# Designing a minibinder for a mycobacterial SCP2 domain-containing protein

The target was an SCP2 domain-containing protein from Mycobacterium sp. 852002-40037_SCH5390672.

Target sequence: MMSNDPPQVRRVIAEVSRPQLAAFLRTDQGQSALEQALIGMPDVYIPGKVDTEMSIRWSIQRKPADVIAMDVIVAPQRCEVQPVSDARIPTVTVTLDATSFVELASGAKRGKDLLLHGVLRLKGSVRLALKMEKLFALGD

Starting binder: NKGLTPEEKEARTPDLLSELMHALYGLLKARAAFRRGDISEAELREAERRVEEAFRRYKDFVASA

Structure prediction before any mutation:
Amino acid sequence: MMSNDPPQVRRVIAEVSRPQLAAFLRTDQGQSALEQALIGMPDVYIPGKVDTEMSIRWSIQRKPADVIAMDVIVAPQRCEVQPVSDARIPTVTVTLDATSFVELASGAKRGKDLLLHGVLRLKGSVRLALKMEKLFALGD
Amino acid sequence: NKGLTPEEKEARTPDLLSELMHALYGLLKARAAFRRGDISEAELREAERRVEEAFRRYKDFVASA
Repeated sequence: MMSNDPPQVRRVIAEVSRPQLAAFLRTDQGQSALEQALIGMPDVYIPGKVDTEMSIRWSIQRKPADVIAMDVIVAPQRCEVQPVSDARIPTVTVTLDATSFVELASGAKRGKDLLLHGVLRLKGSVRLALKMEKLFALGD
Repeated sequence: NKGLTPEEKEARTPDLLSELMHALYGLLKARAAFRRGDISEAELREAERRVEEAFRRYKDFVASA
């Protein structure tokens, strides 16, 4: 077993045409894929990394006025996904376009790089945002 | 068999990418399930194979232009 191969998910996404990916993510099929990725976050959650319940509001922009948004609730031993609620003040809101979300979730790009290039925006706890790659088993 | 026009290729690409994205999400879920002991190593390897197959179909289709 040779352990130096790049992670399969990261490699595959890195080799997909970005214009084709962006176009796909604007379709109804692309919306379903993005929603499934968010709804599936509890299945890949790594417990024990946070000390208290916190919330991450994902805001994924496909077009200027077309946003997929959901709240991901993380706690020491559980994770769940809920619709965005006006009554909840999220610990952090993460805003990025759909292509950048796929690149982040697959590990093709690092969250700090997306933030430095202005592609990913944060409102709230930067500390929680920087932990996100450690909270979910994505793209490894 | 016959070469596809640019318009025909554009029409088929979303379906190929949908299959690829579903396979990728399936693999991520399978990895997590394997860590929990919920699925076998064979089931994990099948999820990996499905990603490679969907990826090959995407690449072959795009390259045939």

All structures, and all verdicts on whether binding rose, fell or held steady, came from computation rather than measurement.

## Helix 2 beside the target's V12 to Q20

The first variant made the swap Y58->F in the starting binder, which served as the template until a variant improved on it. Y58 packed against the target's V16 and hydrogen-bonded to Q20 and the backbone of S17. Predicted affinity decreased. F58 kept the V16 contact but, lacking a hydroxyl, lost the hydrogen bonds, which probably explains the drop. Contacts also shifted around the target's P7 to V9.

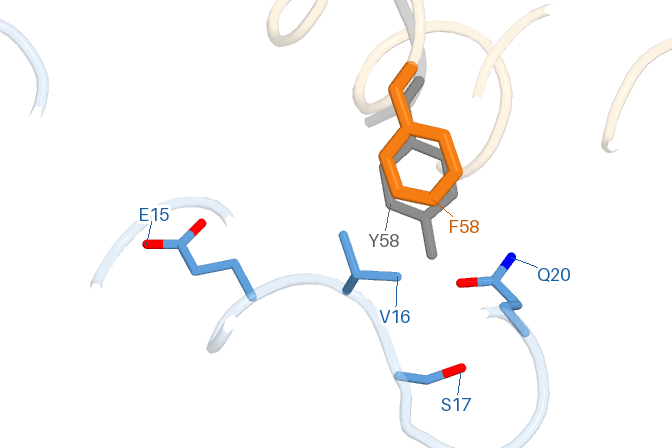
Y58->F near the target's V16, S17 and Q20, with the old side chain in gray, the new one in orange and target residues in blue. Each close-up shows one of several predicted models, with close polar atoms joined by dashes; only those that persist from model to model count as bonds in the text.

Y58->E replaced the same tyrosine, with its ring on the target's V16, by an acidic side chain. This also decreased predicted affinity. E58 only grazed the target's Q20, and the same shifts appeared around P7 to V9. Polarity alone apparently could not substitute for a ring that held a hydroxyl in position.

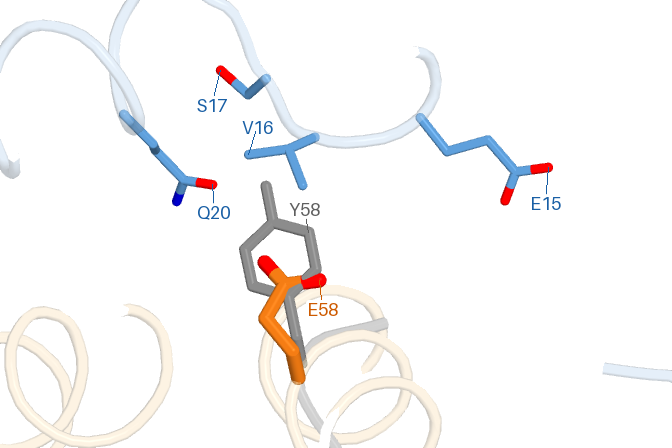
Y58->E beside the target's V16, S17 and Q20.

Y58->K put a flexible, positive side chain in place of that ring and hydroxyl. Predicted affinity decreased sharply. The binder could not be placed confidently, leaving no contacts to interpret. Together, these variants suggested that the site needed both tyrosine's packing and its hydrogen bonding, and Y58 stayed.

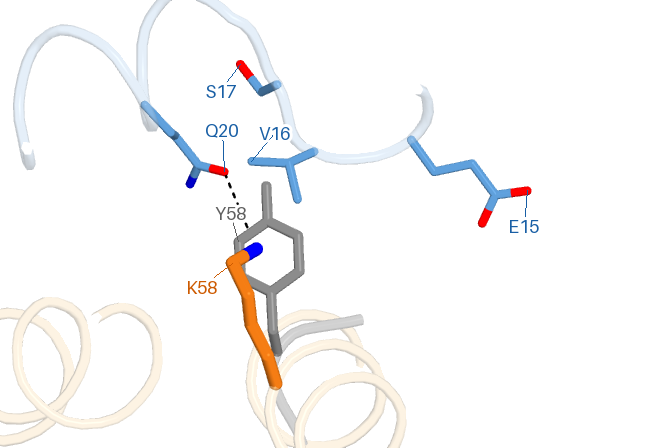
Y58->K with the target's V16, S17 and Q20.

The swap F55->H changed a ring that lay against the target's V12 and E15. Predicted affinity increased, and this variant became the template. H55 preserved that packing and added a hydrogen bond to E15. A polar side chain probably suited the neighboring carboxylate better than a purely hydrophobic one.

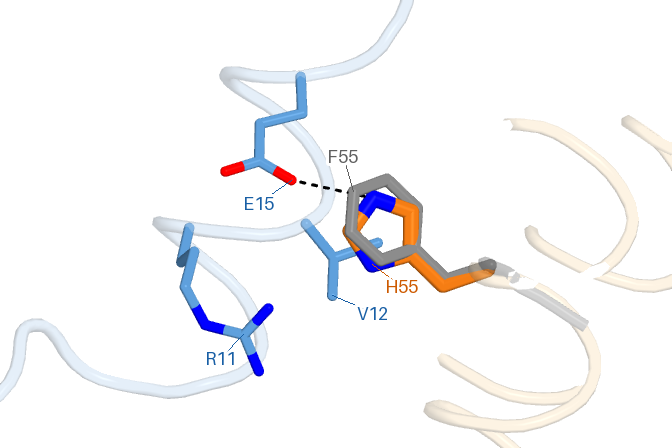
F55->H next to the target's R11, V12 and E15.

## Around the target's Q20, F24 and Q29

In helix 1, T13->I replaced a threonine that only brushed the target's Q20 in this template. The result was an increase in predicted affinity, so I13 was carried forward. It packed against Q20, while the binder's M21 gained contact with the target's L21. The larger, nonpolar side chain likely fitted more closely along the glutamine's carbon atoms.

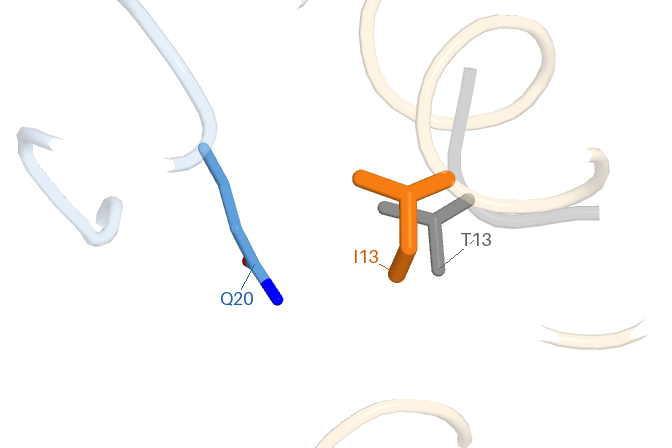
T13->I beside the target's Q20.

V62->T altered a helix 2 valine that also lay just within reach of the target's Q20. Predicted affinity was essentially unchanged, and the template kept valine. T62 made equally faint contact, as might be expected from its similar shape. A hydrogen bond from the binder's H22 to the target's Q36 disappeared at no evident cost.

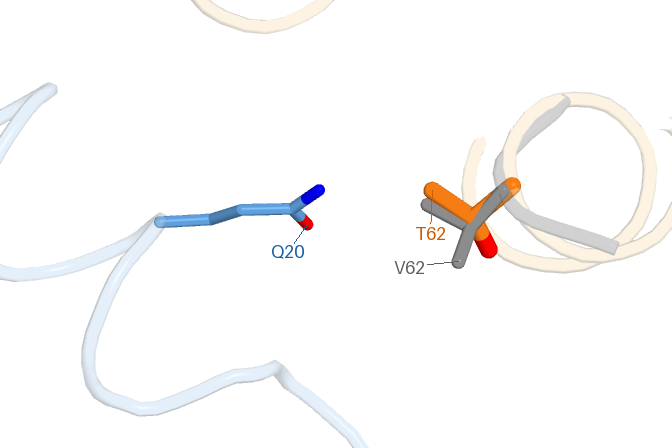
V62->T near the target's Q20.

L17->H exchanged a leucine that packed on the target's Q20 and F24. A large decrease in predicted affinity followed. H17 still touched both residues, but the binder's S18 no longer packed on the target's Q29, and M21 and H22 also lost contacts. A flat, polar ring was probably a poor match for the hydrophobic surface of F24, even while touching it.

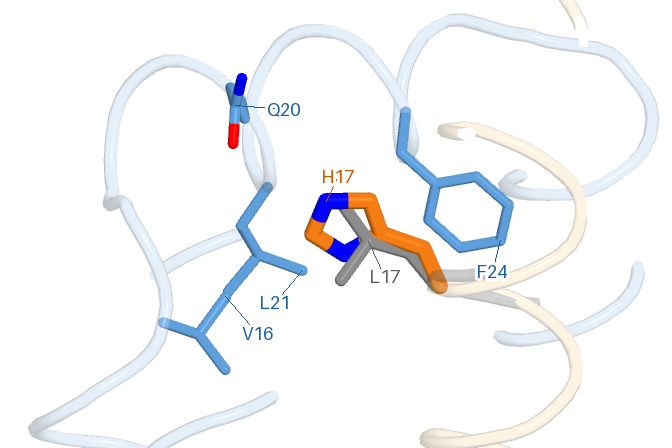
L17->H among the target's V16, Q20, L21 and F24.

D15->T removed an aspartate that hydrogen-bonded to the target's Q29. Predicted affinity held steady, and D15 was retained. T15 scarcely reached Q29, and the binder's M21 and Y25 each lost a contact. The aspartate's bond seemed to contribute little, perhaps because water could satisfy these polar groups about as well.

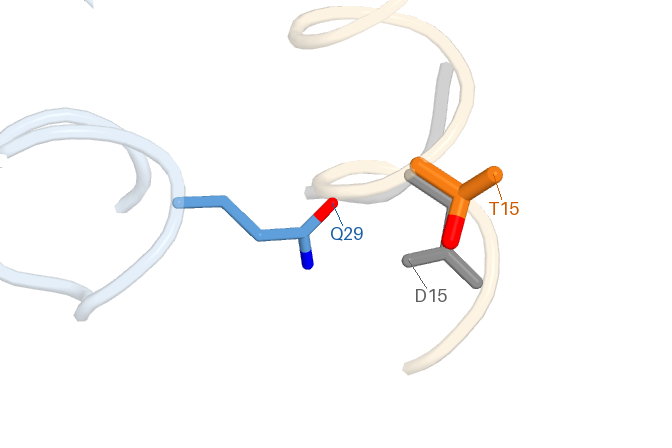
D15->T beside the target's Q29.

With L17->A, the leucine against the target's Q20 and F24 was trimmed to a methyl group. Predicted affinity decreased steeply. A17 made no lasting contact with the target. The binder's M21 gained packing on the target's I13, but D15, H22 and Y25 lost interactions. Read alongside the histidine variant, this suggested that position 17 needed both bulk and hydrophobic character, so leucine remained.

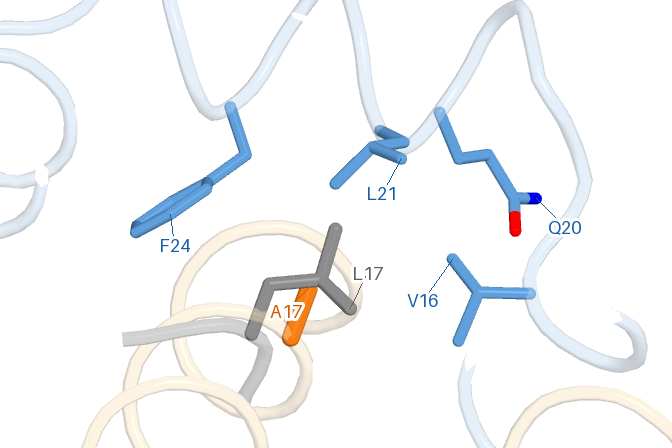
L17->A among the target's V16, Q20, L21 and F24.

P14->N replaced a proline in marginal contact with the target's F24 and Q29. This swap increased predicted affinity and joined H55 and I13 in the template. N14 packed on F24, although the binder's M21 lost its contact with the target's L21. Closer packing on the aromatic ring may have helped, as may relief from proline's constraint on the helix backbone.

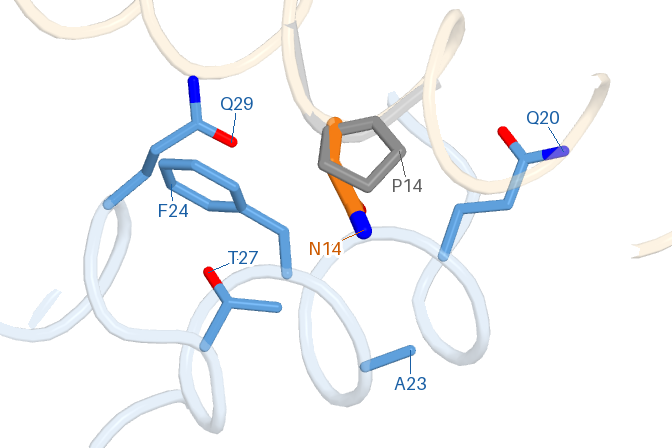
P14->N near the target's Q20, A23, F24, T27 and Q29.

## Helix 2 at the target's E15

H55->K exchanged the histidine that packed on the target's V12 and E15 and hydrogen-bonded to the latter. There was no appreciable change in predicted affinity, and histidine stayed. K55 packed only on V12, forming no salt bridge with E15. The binder's E48 and E52 lost polar contacts with the target's Q8 and, for E52, R11, while L28, R31 and E48 gained contacts at the target's P7 or V9. These changes may have offset one another, and the hydrogen bond to E15 did not appear indispensable.

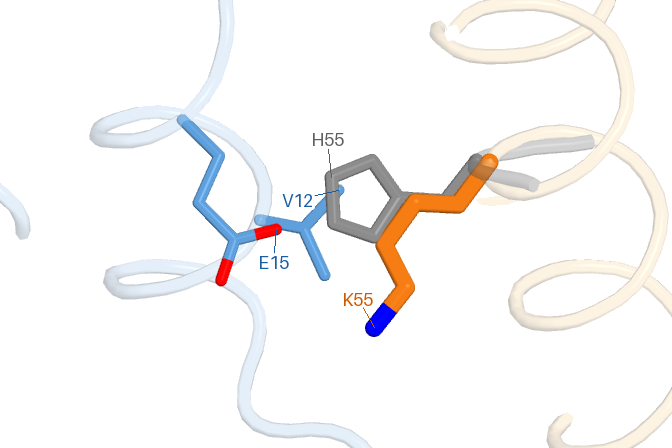
H55->K against the target's V12 and E15.

## Helix 1 near the target's D43 and A137

K29->S shortened a lysine that packed on the target's D43 and formed a salt bridge with it. Predicted affinity stayed about level, leaving the template as it was. S29 made only glancing contact with the target's D43 and V44. The salt bridge was probably worth little, as is common when charges must give up water to pair.

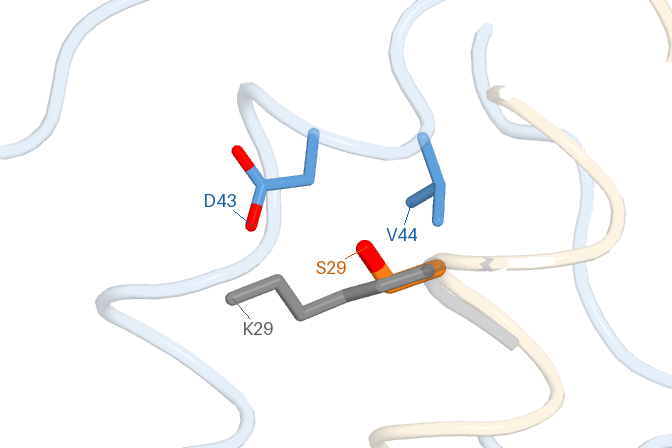
K29->S near the target's D43 and V44.

K29->R offered a different positive group in place of the lysine paired with the target's D43. Again predicted affinity was preserved, and the swap was not adopted. R29 packed on D43 without a salt bridge, supporting the inference that this pairing was optional.

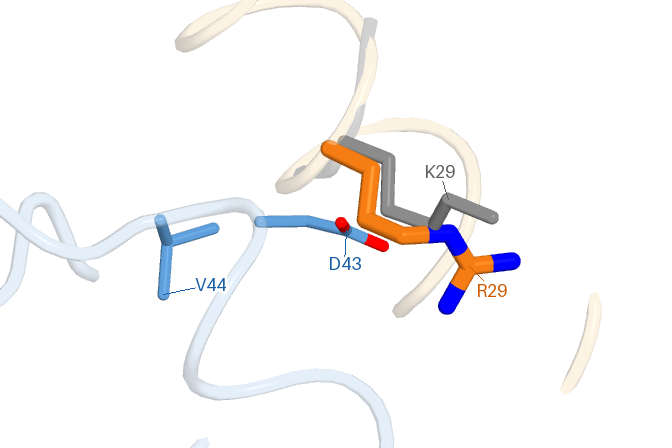
K29->R near the target's D43 and V44.

R35->P changed an arginine that just skimmed the target's A137. The variant matched the template in predicted affinity and was set aside. P35 had no consistent target contact, so little was presumably lost. Proline often disrupts helices, and the contacts did not reveal why it was tolerated here.

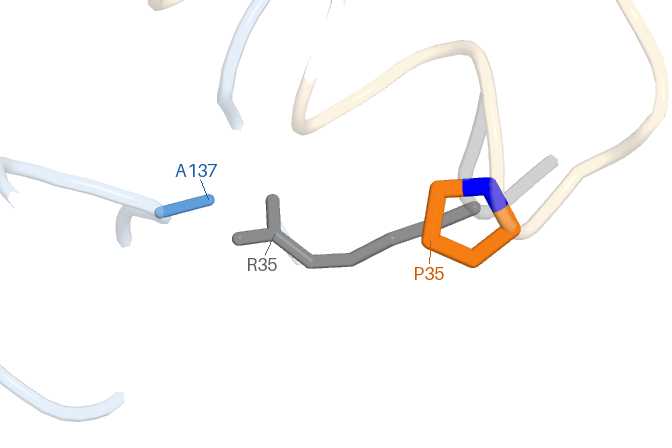
R35->P beside the target's A137.

A32->N enlarged an alanine that rested on the target's V44. Predicted affinity hardly moved, and alanine was kept. N32 packed on the target's D43 and V44 and hydrogen-bonded to the backbone of D43 and Y45. The cost of stripping water from its amide may have cancelled the benefit of these bonds.

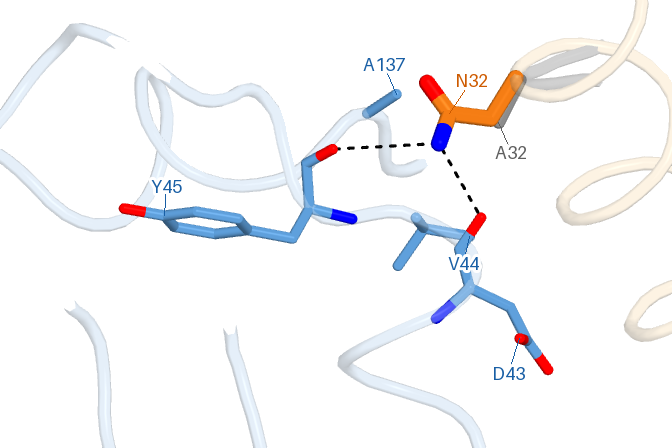
A32->N with the target's D43, V44, Y45 and A137.

## The edge by the target's A23

E10->R reversed the charge of a helix 1 glutamate that lightly touched the target's A23. Predicted affinity remained much the same, so E10 stayed. R10 formed no persistent contact, suggesting that this position lay too far out for its charge to matter.

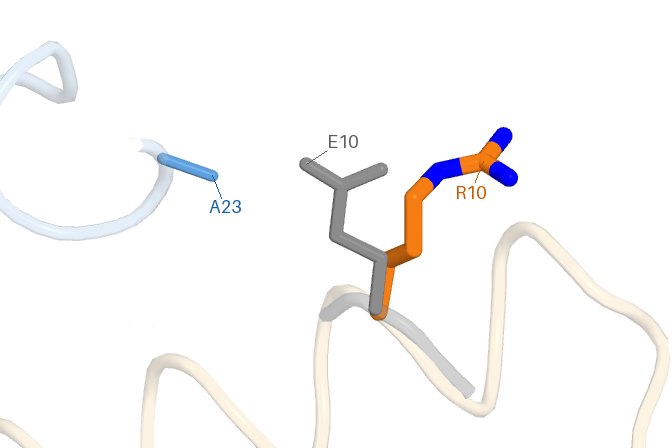
E10->R near the target's A23.

## What the target favors

The best design carried F55->H, T13->I and P14->N. Its predicted affinity was greatly increased over the start, and its interface was modelled with confidence.

Final binder: NKGLTPEEKEARINDLLSELMHALYGLLKARAAFRRGDISEAELREAERRVEEAHRRYKDFVASA

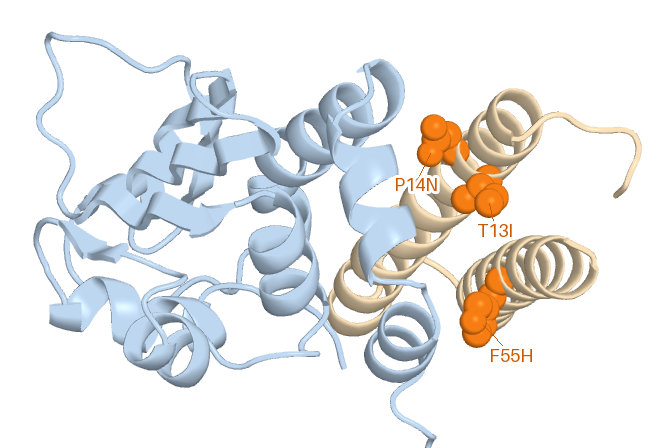
The final complex, with the target in pale blue, the binder in pale orange and side chains that differ from the start as orange spheres.

The predictions favored a bulky aliphatic residue at binder position 17, against the target's Q20 and F24, and tyrosine at 58, packing on the target's V16 while hydrogen-bonding to S17 and Q20. They also favored isoleucine at 13 against the target's Q20, asparagine at 14 against F24, and a polar residue able to pack on V12 at 55, where histidine and lysine fared alike. The binder's L20, M21, L24, Y25, L28 and V51 supplied further packing, though none was varied.

Binder positions 10, 15, 29, 32, 35 and 62 tolerated the swaps tried, and extra hydrogen bonds did not guarantee a gain. The changes to avoid, by these predictions, were shrinking L17 or making it polar, removing the hydroxyl of Y58, and replacing that tyrosine with a charged side chain.